Side-chain swaps in a nanobody designed against a Myxococcus tetratricopeptide repeat protein

The starting design is a nanobody (VHH) that sits against a largely helical surface of a tetratricopeptide repeat protein from Myxococcus, using its three CDR loops and part of its framework. All structures and binding effects described here are computed predictions; none is measured in the laboratory.

Target sequence: MKERNHADAYSLLQESLVRLEQAAGAQDPYLVPQLVELARLHVQHDAPEAARHVLQRAIDIVQAQPGHEQQQVDALNEMLSEIPVQQAA

Starting design: QVQLVESGGGLVQPGGSLRLSCAASGFEGGYYLPNWYRQVPGQGLEWVTSINSKGRTRYADSVKGRFTVSRDNPKSTVSLQMNSLKPEDTGVYYCMAVNFNRPAPVHWGQGTQVTVSS

The two are predicted to dock like this:
């Protein structure tokens, strides 16, 4: 599945996310698992800024939920802090 | 150790029913939005349904009215009742969930095959 053919899964998840956004809205909490997985795939494809962008979206959605647990936000922020930063060599 | 294990797949005729289960372990306190996805040959990965910790559900349009997701929190299981199955429902069904207690929080099961064929 995801371990085979990473490029295909990456493209298909991006398309699935667009369709879910159109159907449910950009702030729908059901986006969060897809955004988190997409961030992981962005890192694997050497796209750290894209990974940061989708993780920040996931964080914002979780924080907006009534009764969200701070543990969830903390875990996503920790994941965000671990994304490689490209620096001038 | 975090694990998701799917079961209940099989071969059924069009119009038939199946019930899939996803048994989760190791998700204590960090469990977020269990999901079912399916991989249809030639089409890739499709989101099917989600259920939150309070039992609220969402479904893809292609399965609304035919599939019902439920959870049993004491047993740490999520089930997918699939009715009125069509050949288009054929694929490998995966459960997926986020465990916020882990640095790599997204976890997938191994999948269970569903085949709908005359």
């Amino acid at each position: 599945m995801k371990e085979r053919n990473h490029a295909d899964a990456y493209s298909l998840l991006q398309e699935s996310l667009v369709r879910l956004e159109q159907a449910a809205g950009a702030q729908d909490p059901y986006l969060v698992p897809q955004l988190v997985e997409l961030a992981r795939l962005h890192v694997q494809h050497d796209a750290p800024e894209a990974a940061r962008h989708v993780l920040q979206r996931a964080i914002d959605i979780v924080q907006a939920q009534p009764g969200h647990e701070q543990q969830q936000v903390d875990a996503l922020n920790e994941m965000l802090s671990e994304i490689p930063v490209q620096q001038a060599a | 150790q975090v694990q998701l294990v799917e079961s209940g797949g099989g071969l059924v005729q069009p119009g038939g029913s199946l019930r899939l289960s996803c048994a989760a372990s190791g998700f204590e306190g960090g469990y977020y939005l269990p999901n079912w996805y399916r991989q249809v040959p030639g089409q890739g990965l499709e989101w099917v349904t989600s259920i939150n910790s309070k039992g609220r559900t969402r479904y893809a349009d292609s399965v609304k009215g035919r599939f019902t997701v439920s959870r049993d929190n004491p047993k740490s299981t999520v089930s997918l009742q699939m009715n009125s199955l069509k050949p288009e429902d054929t694929g490998v069904y995966y459960c997926m969930a986020v465990n916020f207690n882990r640095p790599a929080p997204v976890h997938w099961g191994q999948g269970t095959q569903v085949t709908v064929s005359s």

Numbering runs sequentially along each chain and follows no antibody scheme. Binder L33, S50 and R58 gather around target Y30, and R58 also forms a salt bridge with target D28. Binder Y32, L33, M96 and V98 cover target P33. In CDR3, F100 lies against target Q72, A75 and L76, while framework W108 hydrogen-bonds to target E37. Each variant is made from, and compared with, the current lead, which is initially this design. Swaps always name binder positions.

1. The variant combines L33A, S50E and V106E. L33 rests on target Y30 and P33, S50 on target Y30, and V106 on target V36 and E37. The swaps are predicted to impair binding severely, and the nanobody has no reliable placement. Lost nonpolar contact and repulsion between E106 and target E37 are both plausible causes.

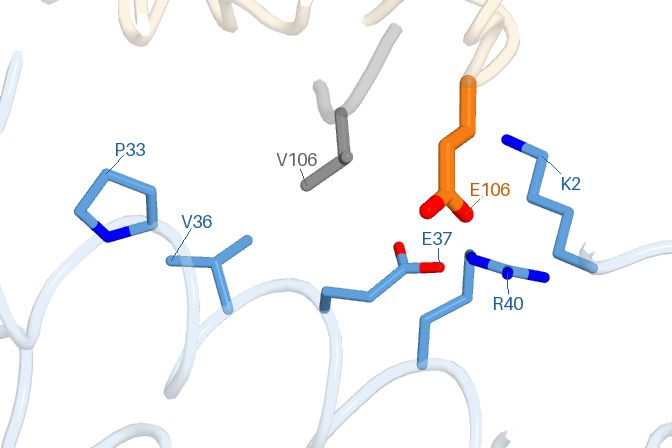
V106E is laid onto the earlier pose beside target K2, P33, V36, E37 and R40, with the old side chain gray, the new one orange and target residues blue. Dashes in these pictures mark polar contacts in a single prediction; only those that persist from model to model count as bonds in the text.

2. L33W, N35S and S50G alter the leucine on target Y30 and P33, an asparagine that grazes P33, and the serine against Y30. The modelled interface improves, and this variant becomes the current lead. The pose shifts: W33 spreads over target P29, V32, P33 and Q72, while S35 and G50 make only faint contact. Binder Y31 now meets target Q71, and binder Y37 packs against and hydrogen-bonds to target Q34. The broad indole probably suits this proline-bearing patch, with the smaller side chains leaving room to settle, although no swap is tested alone.

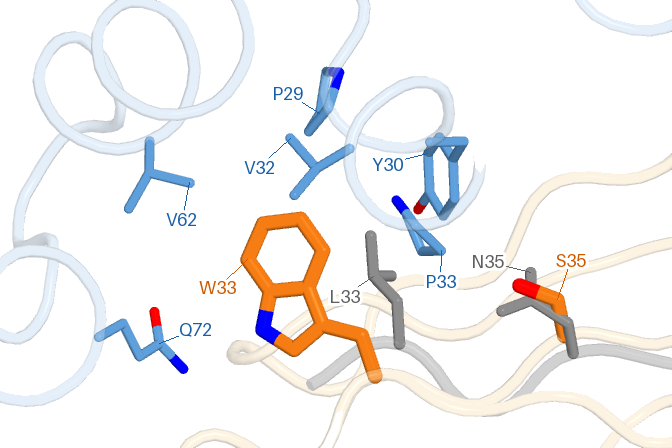
L33W and N35S are shown with target P29, Y30, V32, P33, V62 and Q72.

3. T57N replaces a CDR2 threonine that only brushes target Y30. The swap is predicted to impair binding and is dropped. N57 is just as peripheral, and binder F100 loses contact with target A75. The local contacts do not explain the result, though threonine's β-branched side chain may help hold the backbone in shape.

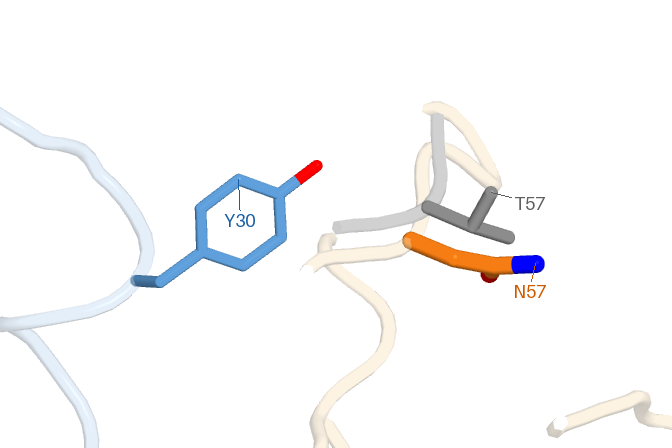
T57N is shown beside target Y30.

4. S35L enlarges a serine at the edge of target P33, and R58I replaces the arginine that lies on target Y30 and pairs with D28. The modelled interface deteriorates. In a shifted pose, L35 reaches target Y30 and P33, I58 meets target A23, A24 and Y30, and binder W47 moves from Y30 to A23. The salt bridge disappears, as do binder Y31's contact with target Q71 and binder L45's backbone hydrogen bond to target R19. The added nonpolar contact apparently cannot repay these losses.

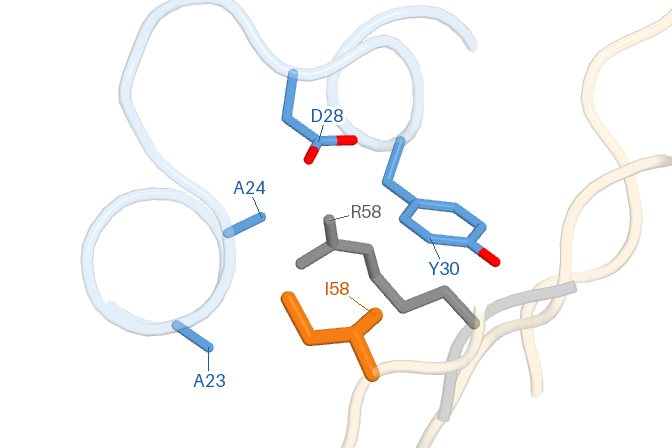
R58I is shown with target A23, A24, D28 and Y30.

5. In CDR1, Y31D and W33R put charges in place of the tyrosine on target Q71 and the tryptophan across target P29, V32, P33 and Q72. The pair is predicted to impair binding greatly, leaving no trustworthy pose. Charged groups are costly to strip of water and are probably poor substitutes for aromatic rings over proline and valine.

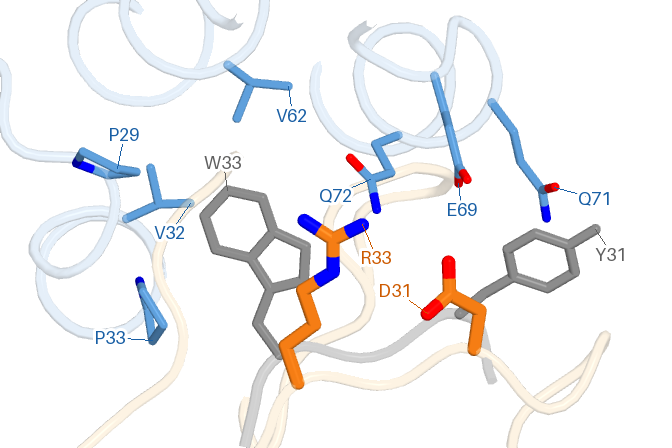
W33R and Y31D are laid onto the earlier pose near target P29, V32, P33, Q71 and Q72.

6. A104T changes a CDR3 alanine that sits against target A75. The modelled interface deteriorates sharply. T104 keeps no consistent contact with the target, which suggests that a larger, branched side chain cannot take alanine's place against this helix.

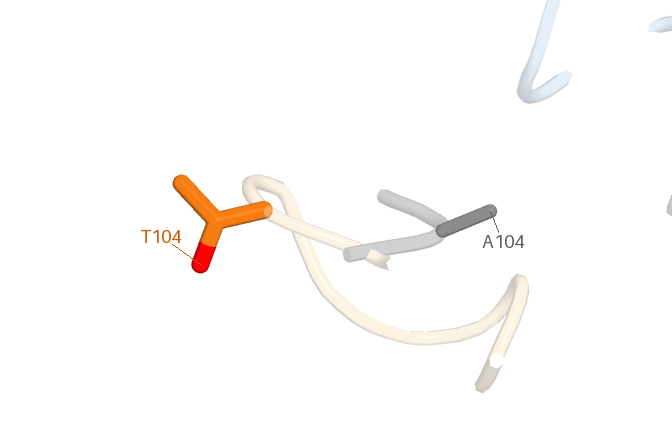
A104T is shown with the old binder laid onto the new pose and no target residue close enough to draw.

7. I51T, K54M and N101D are made together. I51 grazes target Y30, K54 hydrogen-bonds to the backbone of target G67, and N101 lightly touches target Q71 and A75. The combination is predicted to impair binding strongly. T51 stays marginal, M54 merely brushes target P66, and D101 has no lasting contact, although binder L45 gains a backbone hydrogen bond to target S16. Methionine's inability to replace lysine's hydrogen bond may account for part of the loss.

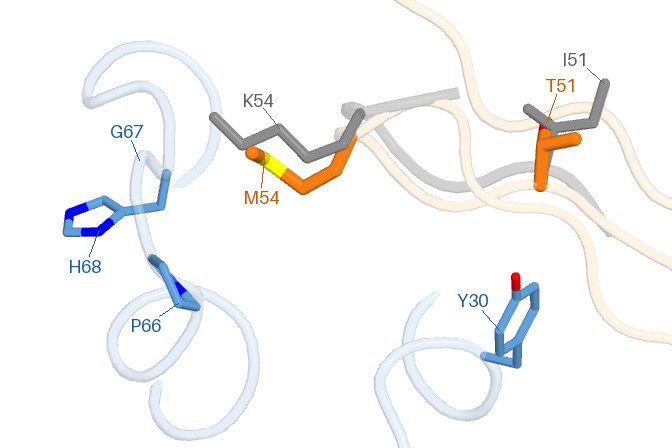
K54M and I51T are shown with target Y30, P66, G67 and H68.

8. This variant carries I51W, V98L and R102L. I51 lies at the fringe of target Y30, V98 covers target P33 and V36, and R102 lies along target A75 and forms a salt bridge with E78. The modelled interface deteriorates so far that no dependable pose remains. Crowding by the larger side chains and loss of the charge pair could each contribute.

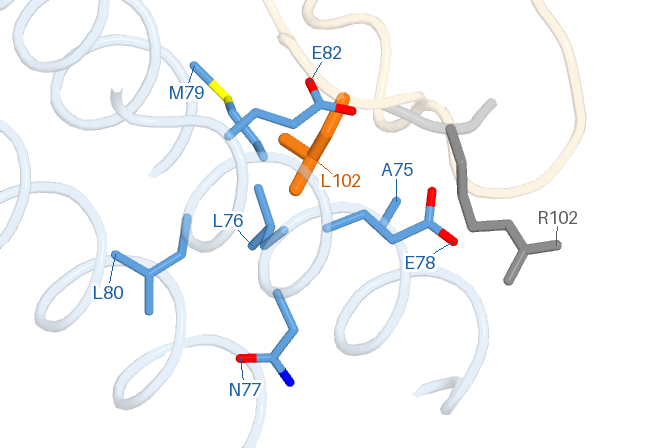
R102L is laid onto the earlier pose near target A75, L76, E78, M79 and E82.

9. S53A and T57I change residues that skim target Q72 and Y30, respectively, while F100L removes the ring lying on target Q72, A75 and L76. Together they are predicted to impair binding heavily, and the placement becomes uncertain. Losing the ring is a likely cause, since it makes the most extensive contact of the three, but its effect is not isolated.

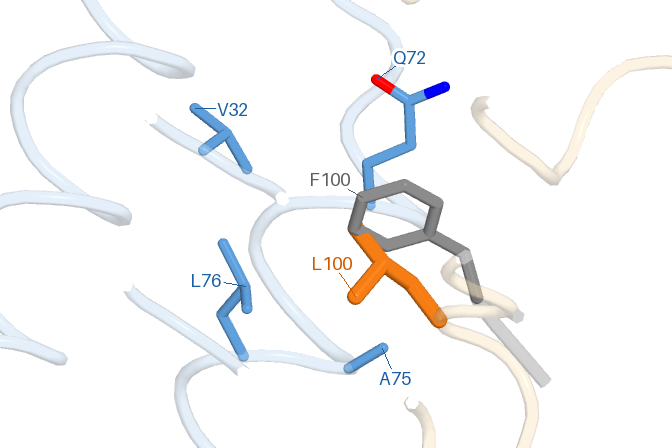
F100L is shown with target V32, Q72, A75 and L76.

10. N52G and T57V replace a CDR2 asparagine resting on target Y30 and the threonine that grazes it. The modelled interface improves, and both swaps pass into the current lead. G52 hardly reaches Y30, but the V57 backbone hydrogen-bonds to it. Binder Y94 gains contact with target M1, and binder R102 with target D74. Valine keeps the β-branching that asparagine lacked in variant 3, and glycine may let the loop adjust around the tyrosine.

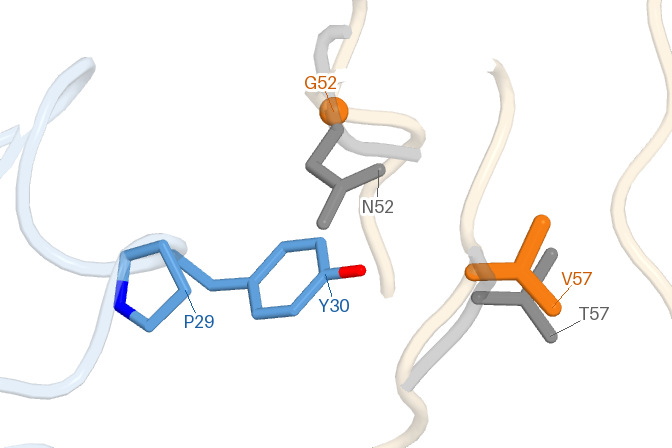
N52G and T57V are shown with target P29 and Y30.

11. A104L enlarges the alanine that now touches target A75 and L76. This swap is predicted to impair binding markedly. L104 contacts target V36 and M79 as well as A75 and L76, yet binder R102 loses target D74 and A75, and binder Y94 loses target M1. Taken with A104T, this suggests that bulk here disturbs the seating of CDR3, even when the side chain itself gains contacts.

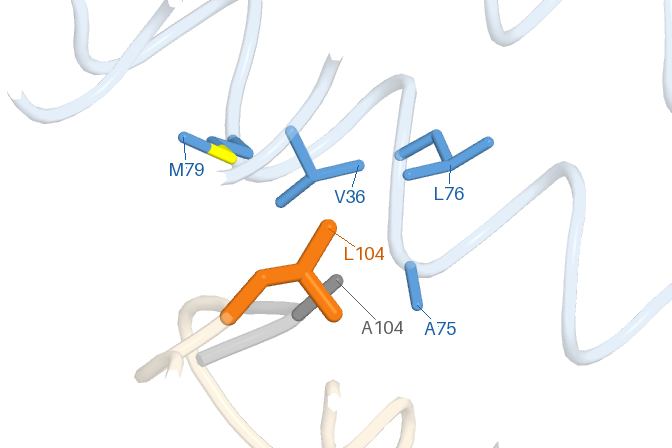
A104L is shown with target V36, A75, L76 and M79.

12. G52R puts a long side chain where glycine scarcely touches target Y30. The swap is predicted to improve binding and joins the current lead. R52 lies against target P29 and Y30 and hydrogen-bonds to Y30. Binder S53 gains a hydrogen bond to target Q72, while binder W33 gives up a contact with target V62. Arginine probably fits because it offers both a long packing surface and hydrogen-bond donors.

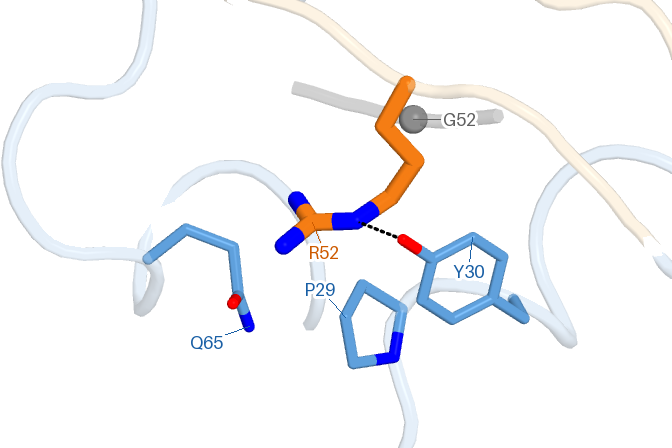
G52R is shown with target P29, Y30 and Q65.

13. M96R, R102I and A104E all fall in CDR3. M96 covers target P33, R102 runs along target D74 and A75 to pair with E78, and A104 meets target A75 and L76. The modelled interface deteriorates drastically, with no credible pose. Likely reasons are the lost salt bridge and the arrival of larger, charged side chains at nonpolar contacts.

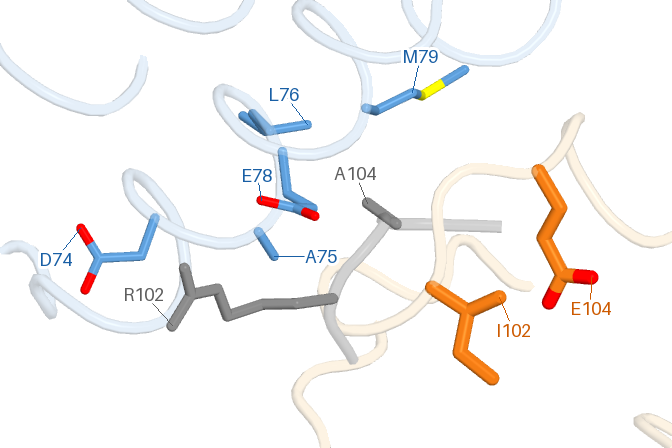
R102I and A104E are laid onto the earlier pose near target D74, A75, L76, E78 and M79.

14. Y31A, R52Y and S53T replace a tyrosine that skims target E69 and Q71, the arginine on target P29 and Y30, and the serine bonded to target Q72. The set is predicted to impair binding substantially. Y52 still lies on P29 and Y30 but makes no hydrogen bond there, T53 loses the bond to Q72, and A31 only grazes Q71. Packing alone may be insufficient in CDR2, though removing the Y31 ring could also matter.

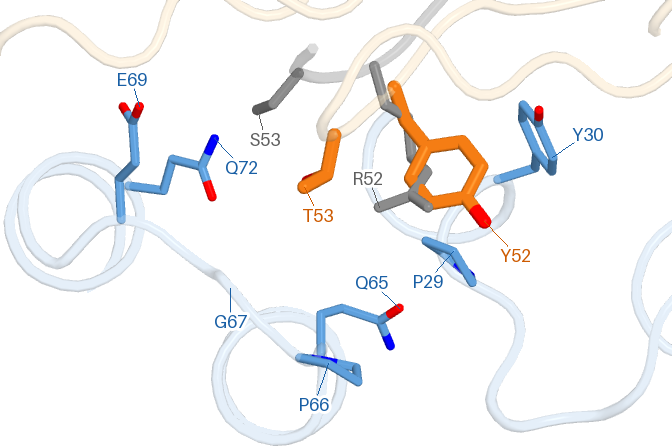
R52Y and S53T are shown with target P29, Y30, P66, G67 and Q72.

15. G50L adds bulk where glycine brushes target Y30, while R58W and R102M replace the arginines paired with target D28 and E78. The modelled interface deteriorates severely, and the nanobody cannot be placed with confidence. Neither salt bridge can form, and leucine and tryptophan may also crowd target Y30.

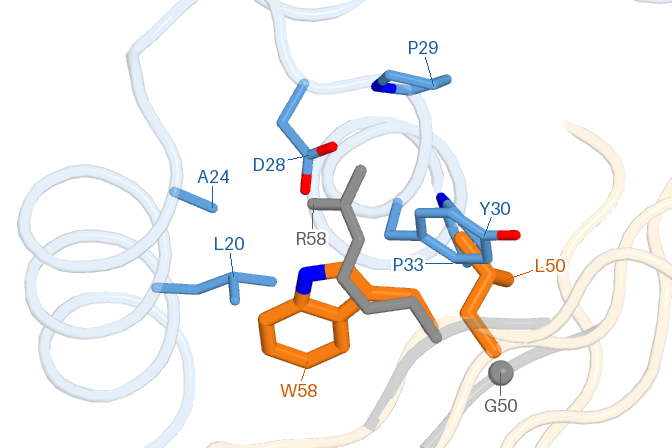
R58W and G50L are laid onto the earlier pose near target L20, A24, D28, Y30 and P33.

16. S35D, R58H and F100R change the serine bordering target P33, the arginine on target D28 and Y30, and the phenylalanine on target Q72, A75 and L76. These swaps are predicted to impair binding greatly, and no reliable pose emerges. Histidine, shorter and mostly neutral, probably pairs poorly with target D28, while the other swaps bring charge to largely nonpolar surfaces.

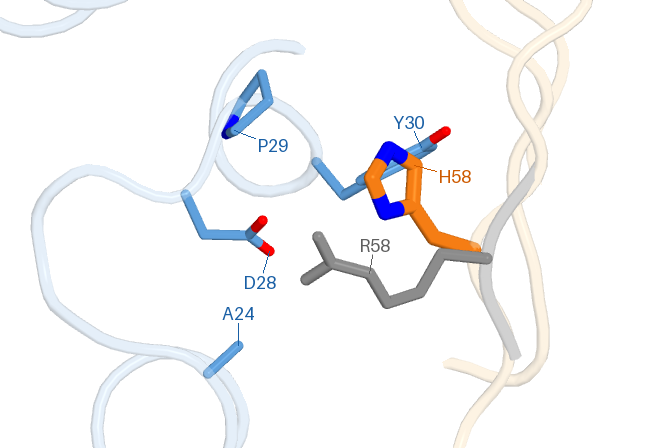
R58H is laid onto the earlier pose near target A24, D28, P29 and Y30.

The best design overall is variant 12, which differs from the start by L33W, N35S, S50G, N52R (by way of glycine) and T57V. Its interface is modelled with confidence, and its predicted binding is far better than that of the starting design.

Final design: QVQLVESGGGLVQPGGSLRLSCAASGFEGGYYWPSWYRQVPGQGLEWVTGIRSKGRVRYADSVKGRFTVSRDNPKSTVSLQMNSLKPEDTGVYYCMAVNFNRPAPVHWGQGTQVTVSS

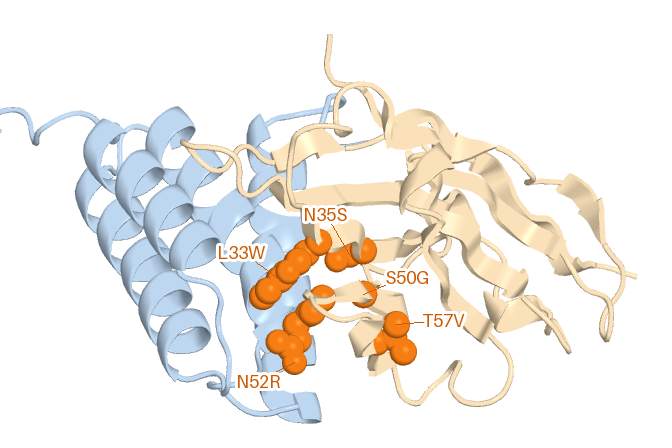
The final complex is shown with the target pale blue, the binder pale orange and the side chains that differ from the start as orange spheres.

The predictions favor a binder that encloses the target stretch from D28 to P33. A broad aromatic at binder position 33, with nonpolar M96 and V98, covers the surface around target P33, accompanied by small residues at positions 35 and 50. Around target Y30, they favor packing combined with hydrogen bonds, supplied by binder R52 and the backbone of R56 and V57, while S53 bonds to target Q72. Of the retained swaps, only arginine at 52 shows a predicted benefit on its own, relative to glycine.

On the target helix bearing A75 and L76, the favored binder keeps an aromatic F100 and a small A104. Its R58 and R102 pair with target D28 and E78, and framework Y37, L45, W47 and W108 extend the interface. The clearest thing to avoid is enlarging position 104. On the less direct evidence of combined swaps, the predictions also disfavor removing either salt bridge, giving up the CDR2 hydrogen bonds, or putting charge at the nonpolar contacts of binder positions 33, 96, 100 and 106.